A tryptophan, set in a loop between a serine and a pair of lysines, was the most distinctive residue of the site examined here. The target was an FCP1 homology domain-containing protein from Acinetobacter, possibly a single domain of it, and the binder was an 82-residue minibinder.

Target sequence: MILLLDIDGVLETSPSWKKPEFLEDKFYKFNESSLKNLIEIIDKINPEIILTTTHRVNYNLMEWNQIFELRGIHVGKISKINDVKKAIDIKKRNVEIEEWFSNNRTAEFLILDDDKSLNELTDNLKNHWIQIDAMLGITESIKNQILEKINNFNYR

Starting binder: MSRRRRRQIRELREFFRRVRRLPNYIFYILLFFLEDNGNPELFDEFFDDPDDDFDDEEFFEYLAEFFEENGLDFDEFLERFR

This is the structural model for those sequences.
């Protein structure tokens, strides 16, 4: 099971233009509800996490593991959606996900993202999108939707 | 505001329209830019007088004015997004 995971608007839910909070590693403090719900999802399904966040260009995978571990997130496998090295070279989210899917033909994935460009996904990819409200992050309701969708993959 | 600065603001706005990112990414880069320039206290000052209902254009104008008032190099800042 793969989770394509964004951070801004999913784990970090700042109101527009307000000062964000940081932990001692100089990365964002995550929304407490999103963090709790993500940890429960990971504990239940042990997913592979693929980072889609723009922040992915600023850290290697060892550093990403340290960022997650400091926040209580323990993931068996983490990777990045592509090898883009500079923020200026990052494309629209829908384009990057379409390109990833064209090279990674799998049916067992979900997209956890608030980015509205995902309305432009092809219908089969859009069915894998769990649309997050950027102000709320991963709510209990969103967690339940994720777990229900994963259960449906198992009992098609 | 100079013609060069207006062009720089348009480039930054176009970047964020193209990638549809939340403003948090700008704040993340701003924090490290100010620390690298020896001015970490300016990060708190940037937020001392925020208008919570800025639209995107008002925000980028505020950002450009903040750089000018504090003698910060906006070209160097924009390179962080490249």
């Amino acid at each position: 099971m793969i989770l394509l995971l964004d951070i801004d608007g999913v784990l970090e839910t700042s109101p527009s233009w307000k000062k964000p909070e940081f932990l001692e590693d100089k990365f964002y403090k995550f929304n407490e509800s999103s963090l709790k719900n993500l940890i429960e999802i990971i504990d239940k399904i042990n997913p592979e996490i693929i980072l889609t966040t723009t922040h992915r260009v600023n850290y290697n995978l060892m550093e990403w593991n340290q960022i997650f571990e400091l926040r209580g997130i323990h993931v068996g496998k983490i990777s990045k959606i592509n090898d883009v090295k500079k923020a200026i070279d990052i494309k629209k989210r829908n384009v990057e996900i379409e390109e990833w899917f064209s090279n990674n033909r799998t049916a067992e994935f979900l997209i956890l993202d608030d980015d509205k460009s995902l309305n432009e996904l092809t219908d089969n990819l859009k069915n894998h999108w769990i649309q997050i409200d950027a102000m709320l992050g991963i709510t209990e309701s969103i967690k339940n939707q994720i777990l229900e969708k994963i259960n449906n993959f198992n009992y098609r | 505001m100079s013609r060069r600065r207006r062009r720089q603001i348009r480039e930054l706005r176009e970047f964020f329209r193209r990638v549809r990112r939340l403003p948090n990414y700008i704040f993340y880069i701003l924090l490290f830019f100010l620390e690298d320039n020896g001015n970490p206290e300016l990060f708190d000052e940037f937020f001392d007088d925020p208008d919570d209902d800025f639209d995107d254009e008002e925000f980028f104008e505020y950002l450009a004015e903040f750089f000018e008032e504090n003698g910060l190099d906006f070209d160097e800042f924009l390179e962080r997004f490249r």

All structures and effects on binding came from a computer model, and none was measured. Each trial made substitutions in the best binder so far, called the reference, and was compared with it.

The first trial changed aspartate 44 to asparagine, in the binder's third helix, and aspartate 55 to histidine, in a loop. The starting design could not be placed reliably on the target, so neither aspartate had known partners. The pair was computed to be neutral and was not kept. Removing these negative charges left the placement just as uncertain.

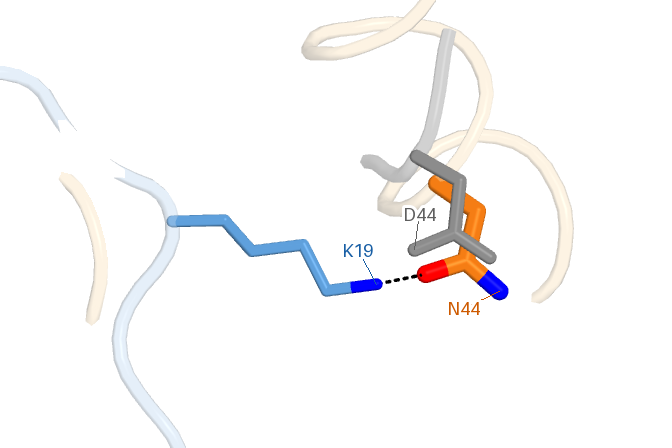
Aspartate 44 to asparagine near target Lys19, with the old side chain in gray, the new one in orange and the target in blue. Only one of the repeated predictions is pictured each time, with dashes for its possible hydrogen bonds; the text goes by what most predictions agree on, which may be fewer bonds.

Trial 2 changed leucine 22 to asparagine, in a loop, and asparagine 24 to histidine, in the adjoining second helix, again with no known contacts beforehand. This was expected to enhance affinity, and the variant became the reference. Binder Asn22 now rested against target Asp8. Binder His24 hydrogen-bonded to the target's Glu12 and the backbone of Pro15, Ser16 and Lys18, and lay against Ser14, Ser16 and Tyr28, with its own backbone bonded to that tyrosine. Polar groups plausibly suited this polar patch, though the two substitutions shared the credit.

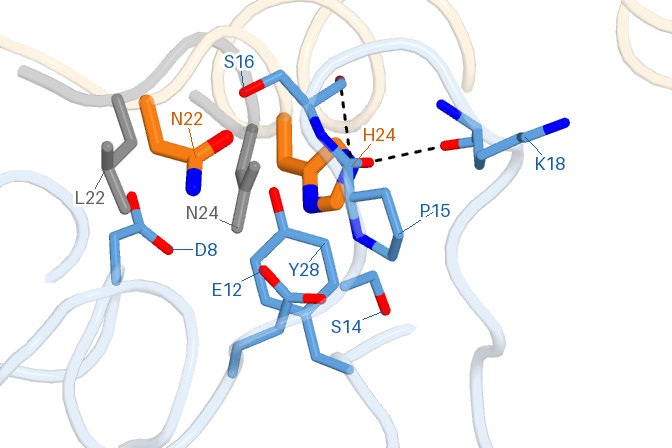
Leucine 22 to asparagine and asparagine 24 to histidine, with target Asp8, Glu12, Ser14, Pro15, Ser16, Lys18 and Tyr28.

Next came phenylalanine 15 to isoleucine, in the first helix, and phenylalanine 81 to lysine, in the fifth. Binder Phe15 had leaned on target Ala87 and Ile88, while Phe81 only grazed Ile88. The result was computed to be strongly unfavorable, and the reference stood. The binder lost its defined placement, perhaps because this nonpolar patch was poorly served by a smaller side chain, a nearby charge, or both.

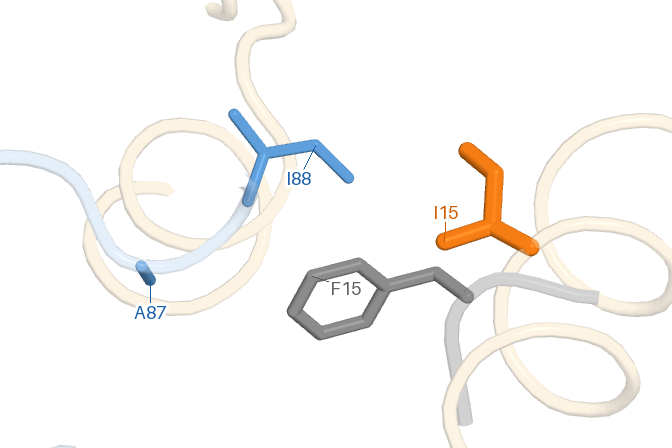
Phenylalanine 15 to isoleucine, laid onto the earlier pose, with target Ala87 and Ile88.

Trial 4 altered the second helix with tyrosine 25 to histidine and phenylalanine 27 to tyrosine. The tyrosine had sat against target Thr54, His55 and Ala87, and the phenylalanine against Trp17 and Pro20. A large reduction in affinity was expected, and both were dropped. No dependable pose remained. Histidine may have filled the tyrosine's space poorly, but the hydroxyl added at position 27 could also have contributed.

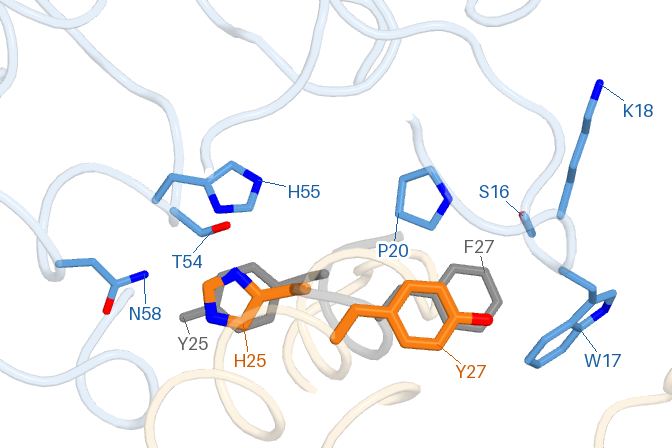
Tyrosine 25 to histidine and phenylalanine 27 to tyrosine, with target Trp17, Pro20, Thr54, His55 and neighbors.

Trial 5 combined histidine 24 to glutamine with phenylalanine 81 to leucine. The histidine had bonded to target Glu12 and the loop backbone, and the phenylalanine had brushed Ile88. Affinity was expected to stay about level, so the reference remained. Binder Gln24 lost the side-chain hydrogen bonds but stayed against target Glu12 and Tyr28, while Leu81 skimmed Ala87. New contacts from binder Phe43 and Phe47 to target Pro20, and from the Phe54 backbone to Trp17, may have compensated.

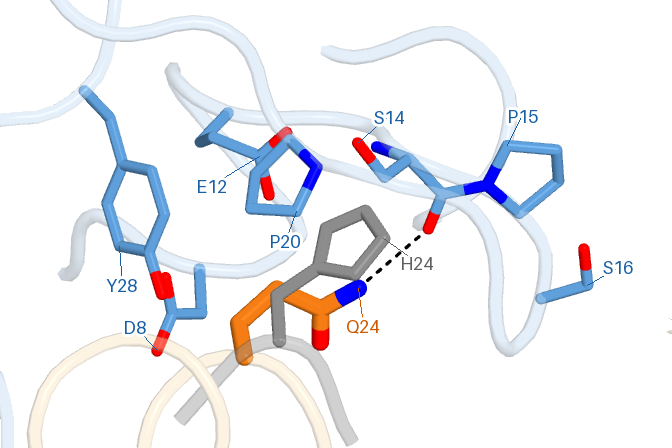
Histidine 24 to glutamine, with target Asp8, Glu12, Tyr28 and nearby loop residues.

Trial 6 made one substitution, glutamate 35 to aspartate, at a second-helix residue that lay along target Lys26 and formed a salt bridge with it. It was computed to be highly unfavorable and was discarded. The model could no longer settle on a pose. Since the charge was unchanged, the likely cause was aspartate's shorter reach or its weaker tendency to form a helix.

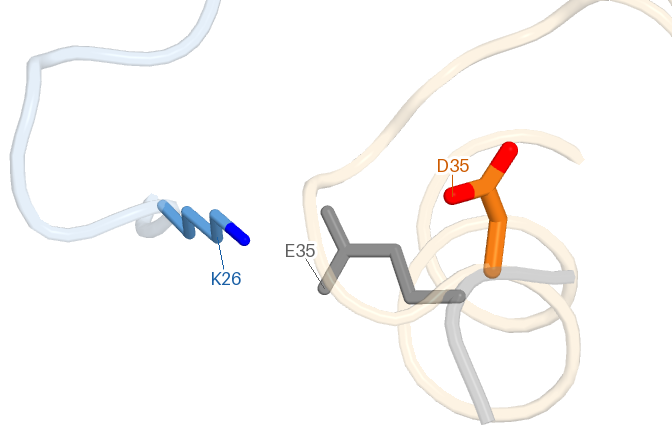
Glutamate 35 to aspartate, laid onto the earlier pose, with target Lys26.

In trial 7, phenylalanine 15 to tyrosine added a hydroxyl beside target Ala87 and Ile88, and tyrosine 25 to phenylalanine removed one from the ring against Thr54, His55 and Ala87. Together they were expected to reduce affinity, and neither was retained. The placement again became uncertain, suggesting that an aromatic ring alone was not enough at one or both positions.

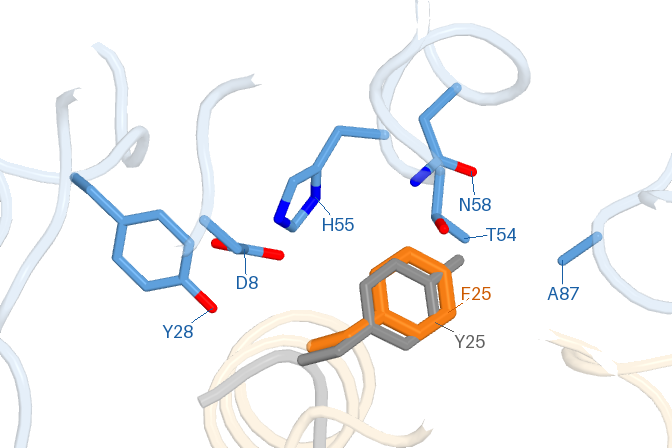
Tyrosine 25 to phenylalanine, with target Asp8, Tyr28, Thr54, His55, Asn58 and Ala87.

Trial 8 changed phenylalanine 43 to methionine in the third helix, where the ring had rested on target Lys19 and Phe22. The computed effect was negligible, and the reference was unchanged. Methionine touched the same residues only lightly, so close aromatic packing seemed dispensable here.

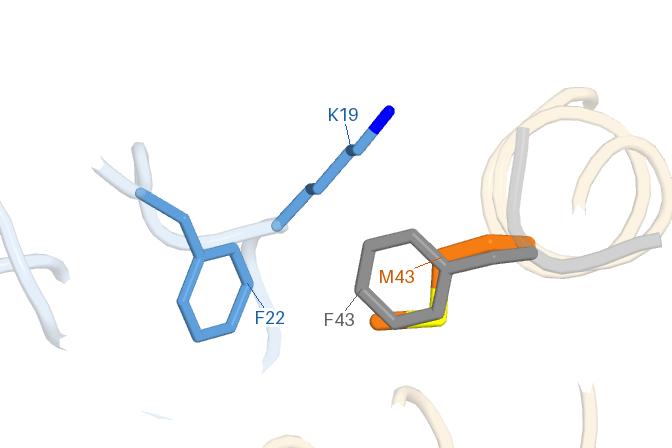
Phenylalanine 43 to methionine, with target Lys19 and Phe22.

Trial 9 paired valine 19 to leucine, in the first helix, with aspartate 52 to proline, in a loop. The valine had just reached target Ala87 and Ile90, and the aspartate had formed a salt bridge with Lys18. The pair was computed to be favorable and was carried forward. Binder Leu19 only brushed target Thr54, and Pro52 only brushed Lys18, which did little to explain the gain. Elsewhere, binder Asn22 gained a hydrogen bond to target Asp8 and Pro23 met Pro15. Leucine's preference for helices or proline's stiffening of the loop may have helped.

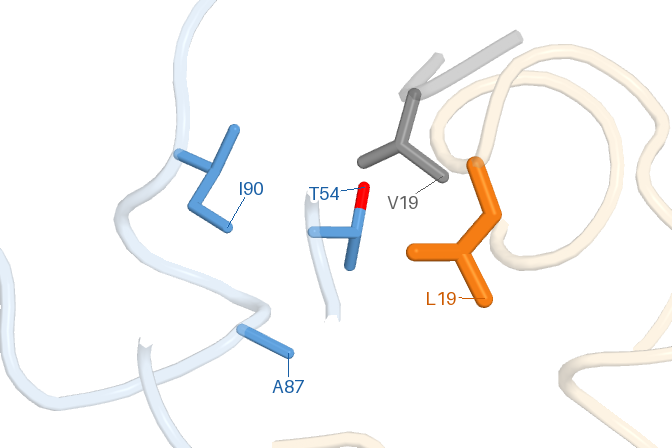
Valine 19 to leucine, with target Thr54, Ala87 and Ile90.

Trial 10 tested tyrosine 25 to isoleucine alone. In this reference the tyrosine lay against target Thr54 and His55 and hydrogen-bonded to Asn58. The substitution was expected to reduce affinity sharply and was rejected. As with histidine and phenylalanine here, no reliable pose survived. The position probably needed tyrosine's combination of a broad ring and a far-reaching hydroxyl.

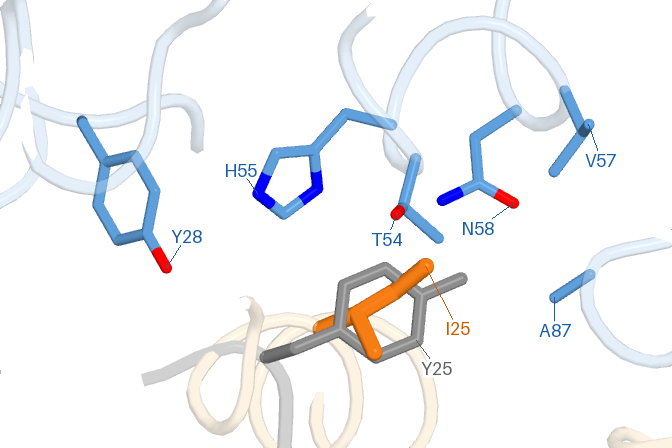
Tyrosine 25 to isoleucine, with target Tyr28, Thr54, His55, Val57, Asn58 and Ala87.

Trial 11 introduced proline 23 to phenylalanine, early in the second helix, and phenylalanine 47 to tryptophan, in the third. The proline had covered target Pro15, Ser16 and Trp17, and the phenylalanine had met Lys19. Little change in affinity was expected, and the reference stayed. Binder Trp47 spread across target Trp17 through Pro20, whereas Phe23 kept only Ser16, so gains and losses may have canceled.

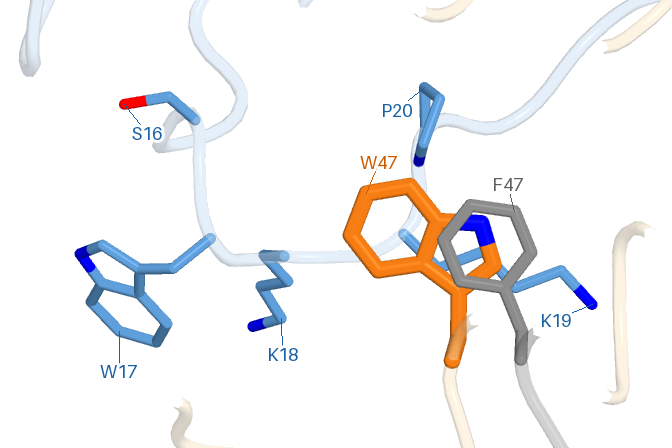
Phenylalanine 47 to tryptophan, with target Ser16, Trp17, Lys18, Lys19 and Pro20.

Trial 12 changed phenylalanine 27 to lysine, replacing the ring that lay against target Trp17 and Pro20. Enhanced affinity was expected, and this became the reference. The lysine kept both contacts and added hydrogen bonds to the target backbone at Ser16 and Lys18. Its hydrocarbon stem apparently stood in for the ring while its amine reached carbonyl oxygens. Binder Arg20 also gained a hydrogen bond to target Thr54.

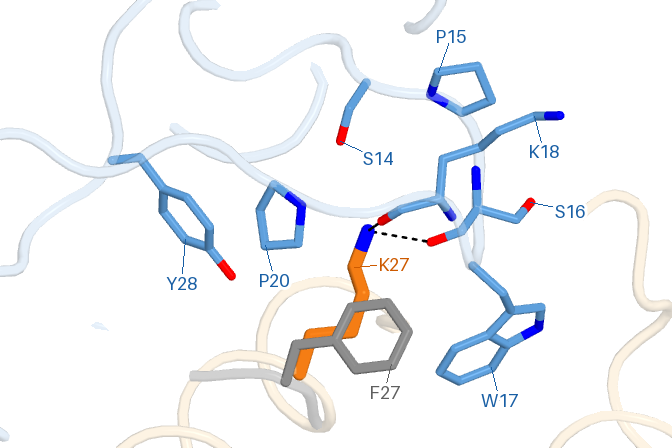
Phenylalanine 27 to lysine, with target Ser16, Trp17, Lys18, Pro20 and neighbors.

Trial 13 joined leucine 31 to isoleucine, in the second helix, with aspartate 53 to lysine, in a loop. The leucine had rested on target Phe22, and the aspartate had lightly touched Lys18. The combination was computed to be very unfavorable and was set aside. Binder Ile31 reached target Pro20 as well as Phe22, but Lys53 found no lasting partner, and the first helix lost contacts with Trp17, Ala87 and Ile88. Repulsion from the target's lysines or an awkward branch in the helix could have been responsible.

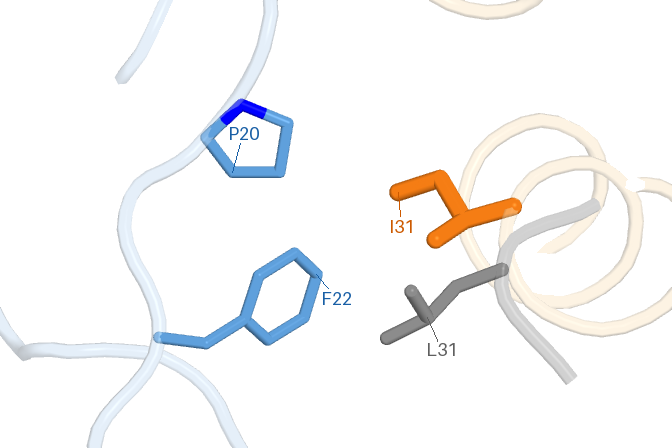
Leucine 31 to isoleucine, with target Pro20 and Phe22.

Trial 14 changed arginine 20 to methionine in the loop after the first helix. The arginine had hydrogen-bonded to target Thr54 while sitting near the like-charged Arg93. A steep fall in affinity was expected, so arginine stayed. Methionine made no persistent contact, and binder Phe16, Arg18 and Leu19 lost their packing against the target. The arginine's polar tip seemed to be worth more than any repulsion it incurred.

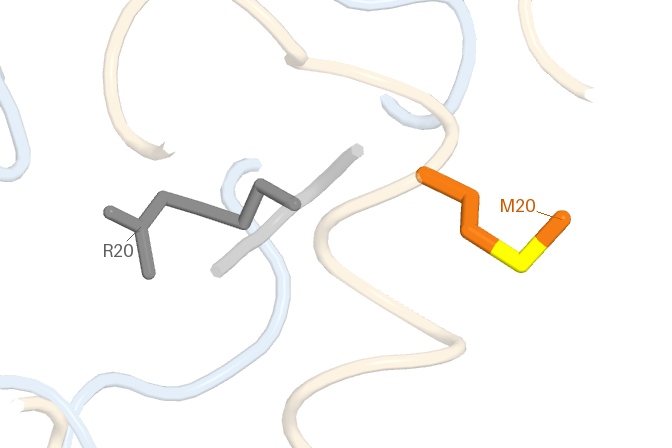
Arginine 20 to methionine, with the old binder laid onto the new pose and no target residue near enough to draw.

Trial 15 made histidine 24 to methionine and, at the binder's C-terminus, arginine 82 to glutamine. The histidine had nestled among target Asp8, Glu12, Ser14 and Tyr28, and the arginine had grazed Lys86 and Ile88. This was computed to be strongly unfavorable and was not adopted. Methionine kept the same partners and glutamine still brushed Lys86, so the local contacts explained little. A nonpolar side chain may have suited the acidic patch less well than histidine or glutamine, and binder Arg20 also lost its bond to target Thr54.

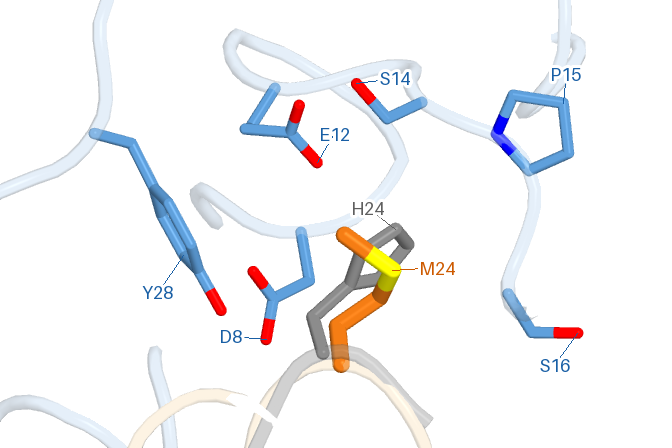
Histidine 24 to methionine, with target Asp8, Glu12, Ser14, Pro15, Ser16 and Tyr28.

Trial 16 combined tyrosine 28 to alanine, in the second helix, with phenylalanine 81 to leucine. The tyrosine had pressed against the target's Phe27, Tyr28, His55 and Tyr59, hydrogen-bonding to the last, while the phenylalanine skimmed Ile88. The pair was expected to enhance affinity and formed the new reference. Both new side chains made only light contact, but binder Leu31 now met target Lys26, Phe32 met Tyr59, and Arg82 made a backbone-to-backbone hydrogen bond with Ala87. Removing bulk may have let the binder seat better, although the alanine was never tested alone.

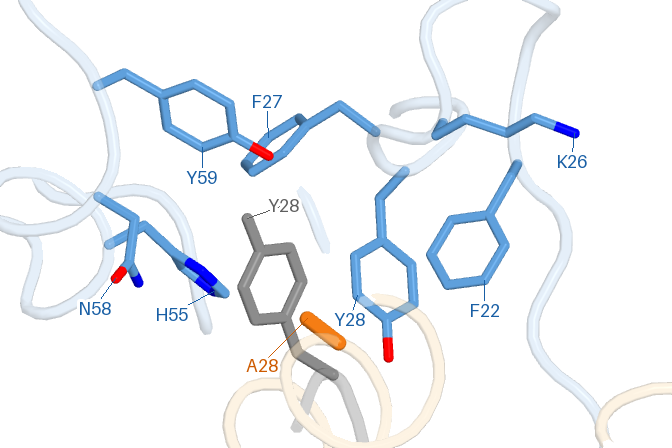
Tyrosine 28 to alanine, with target Phe27, Tyr28, His55, Tyr59 and neighbors.

Trial 17 changed phenylalanine 54 to methionine, in a loop, and phenylalanine 59 to tyrosine, in the fourth helix. Both rings had packed against target Trp17. The computed effect was markedly unfavorable, and the reference held. Binder Tyr59 stayed against the tryptophan, but Met54 hardly reached it, and Ile26 and Lys27 lost touch with it. The lost ring, the added hydroxyl or both probably disturbed the pocket around the indole.

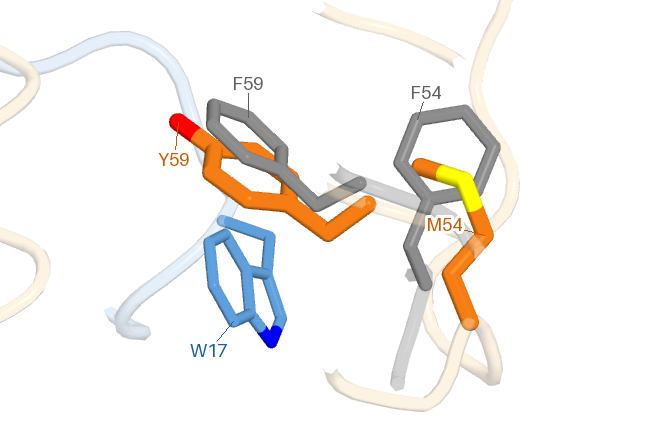
Phenylalanine 54 to methionine and phenylalanine 59 to tyrosine at target Trp17, with the old binder laid onto the new pose.

The best design overall came from trial 16 and carried Leu19, Asn22, His24, Lys27, Ala28, Pro52 and Leu81 as its substitutions. It had a confidently modelled interface and was expected to bind far more strongly than the start.

Final binder: MSRRRRRQIRELREFFRRLRRNPHYIKAILLFFLEDNGNPELFDEFFDDPDPDFDDEEFFEYLAEFFEENGLDFDEFLERLR

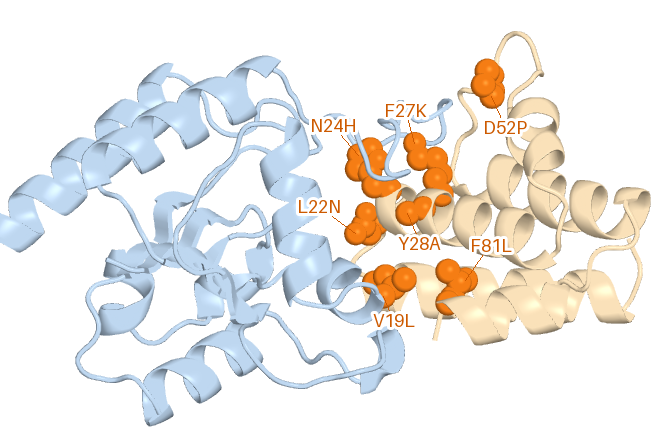
The final complex, with the target in pale blue, the binder in pale orange and the side chains that differ from the start as orange spheres.

The predictions favored a binder that enclosed target Trp17 in mostly nonpolar side chains, here Phe16, Pro23, Ile26, Phe54, Phe59 and Phe60, with a hydrogen bond from Asp56. The clearest preferences, each isolated by a single substitution, were for tyrosine at binder position 25 against target Thr54, His55 and Asn58, lysine at 27 for the loop backbone, glutamate at 35 for Lys26, and arginine at 20, which finally formed a salt bridge with Asp115.

Paired substitutions gave weaker support for polar residues at binder positions 22 and 24 near target Asp8 and Glu12, phenylalanine at 15 against Ile88, and a small residue at 28. Position 43 tolerated methionine. The predictions argued against shortening binder Glu35 or replacing Tyr25 or Arg20 with nonpolar side chains and, less firmly, against placing a positive charge beside target Lys18 or altering the phenylalanines around Trp17.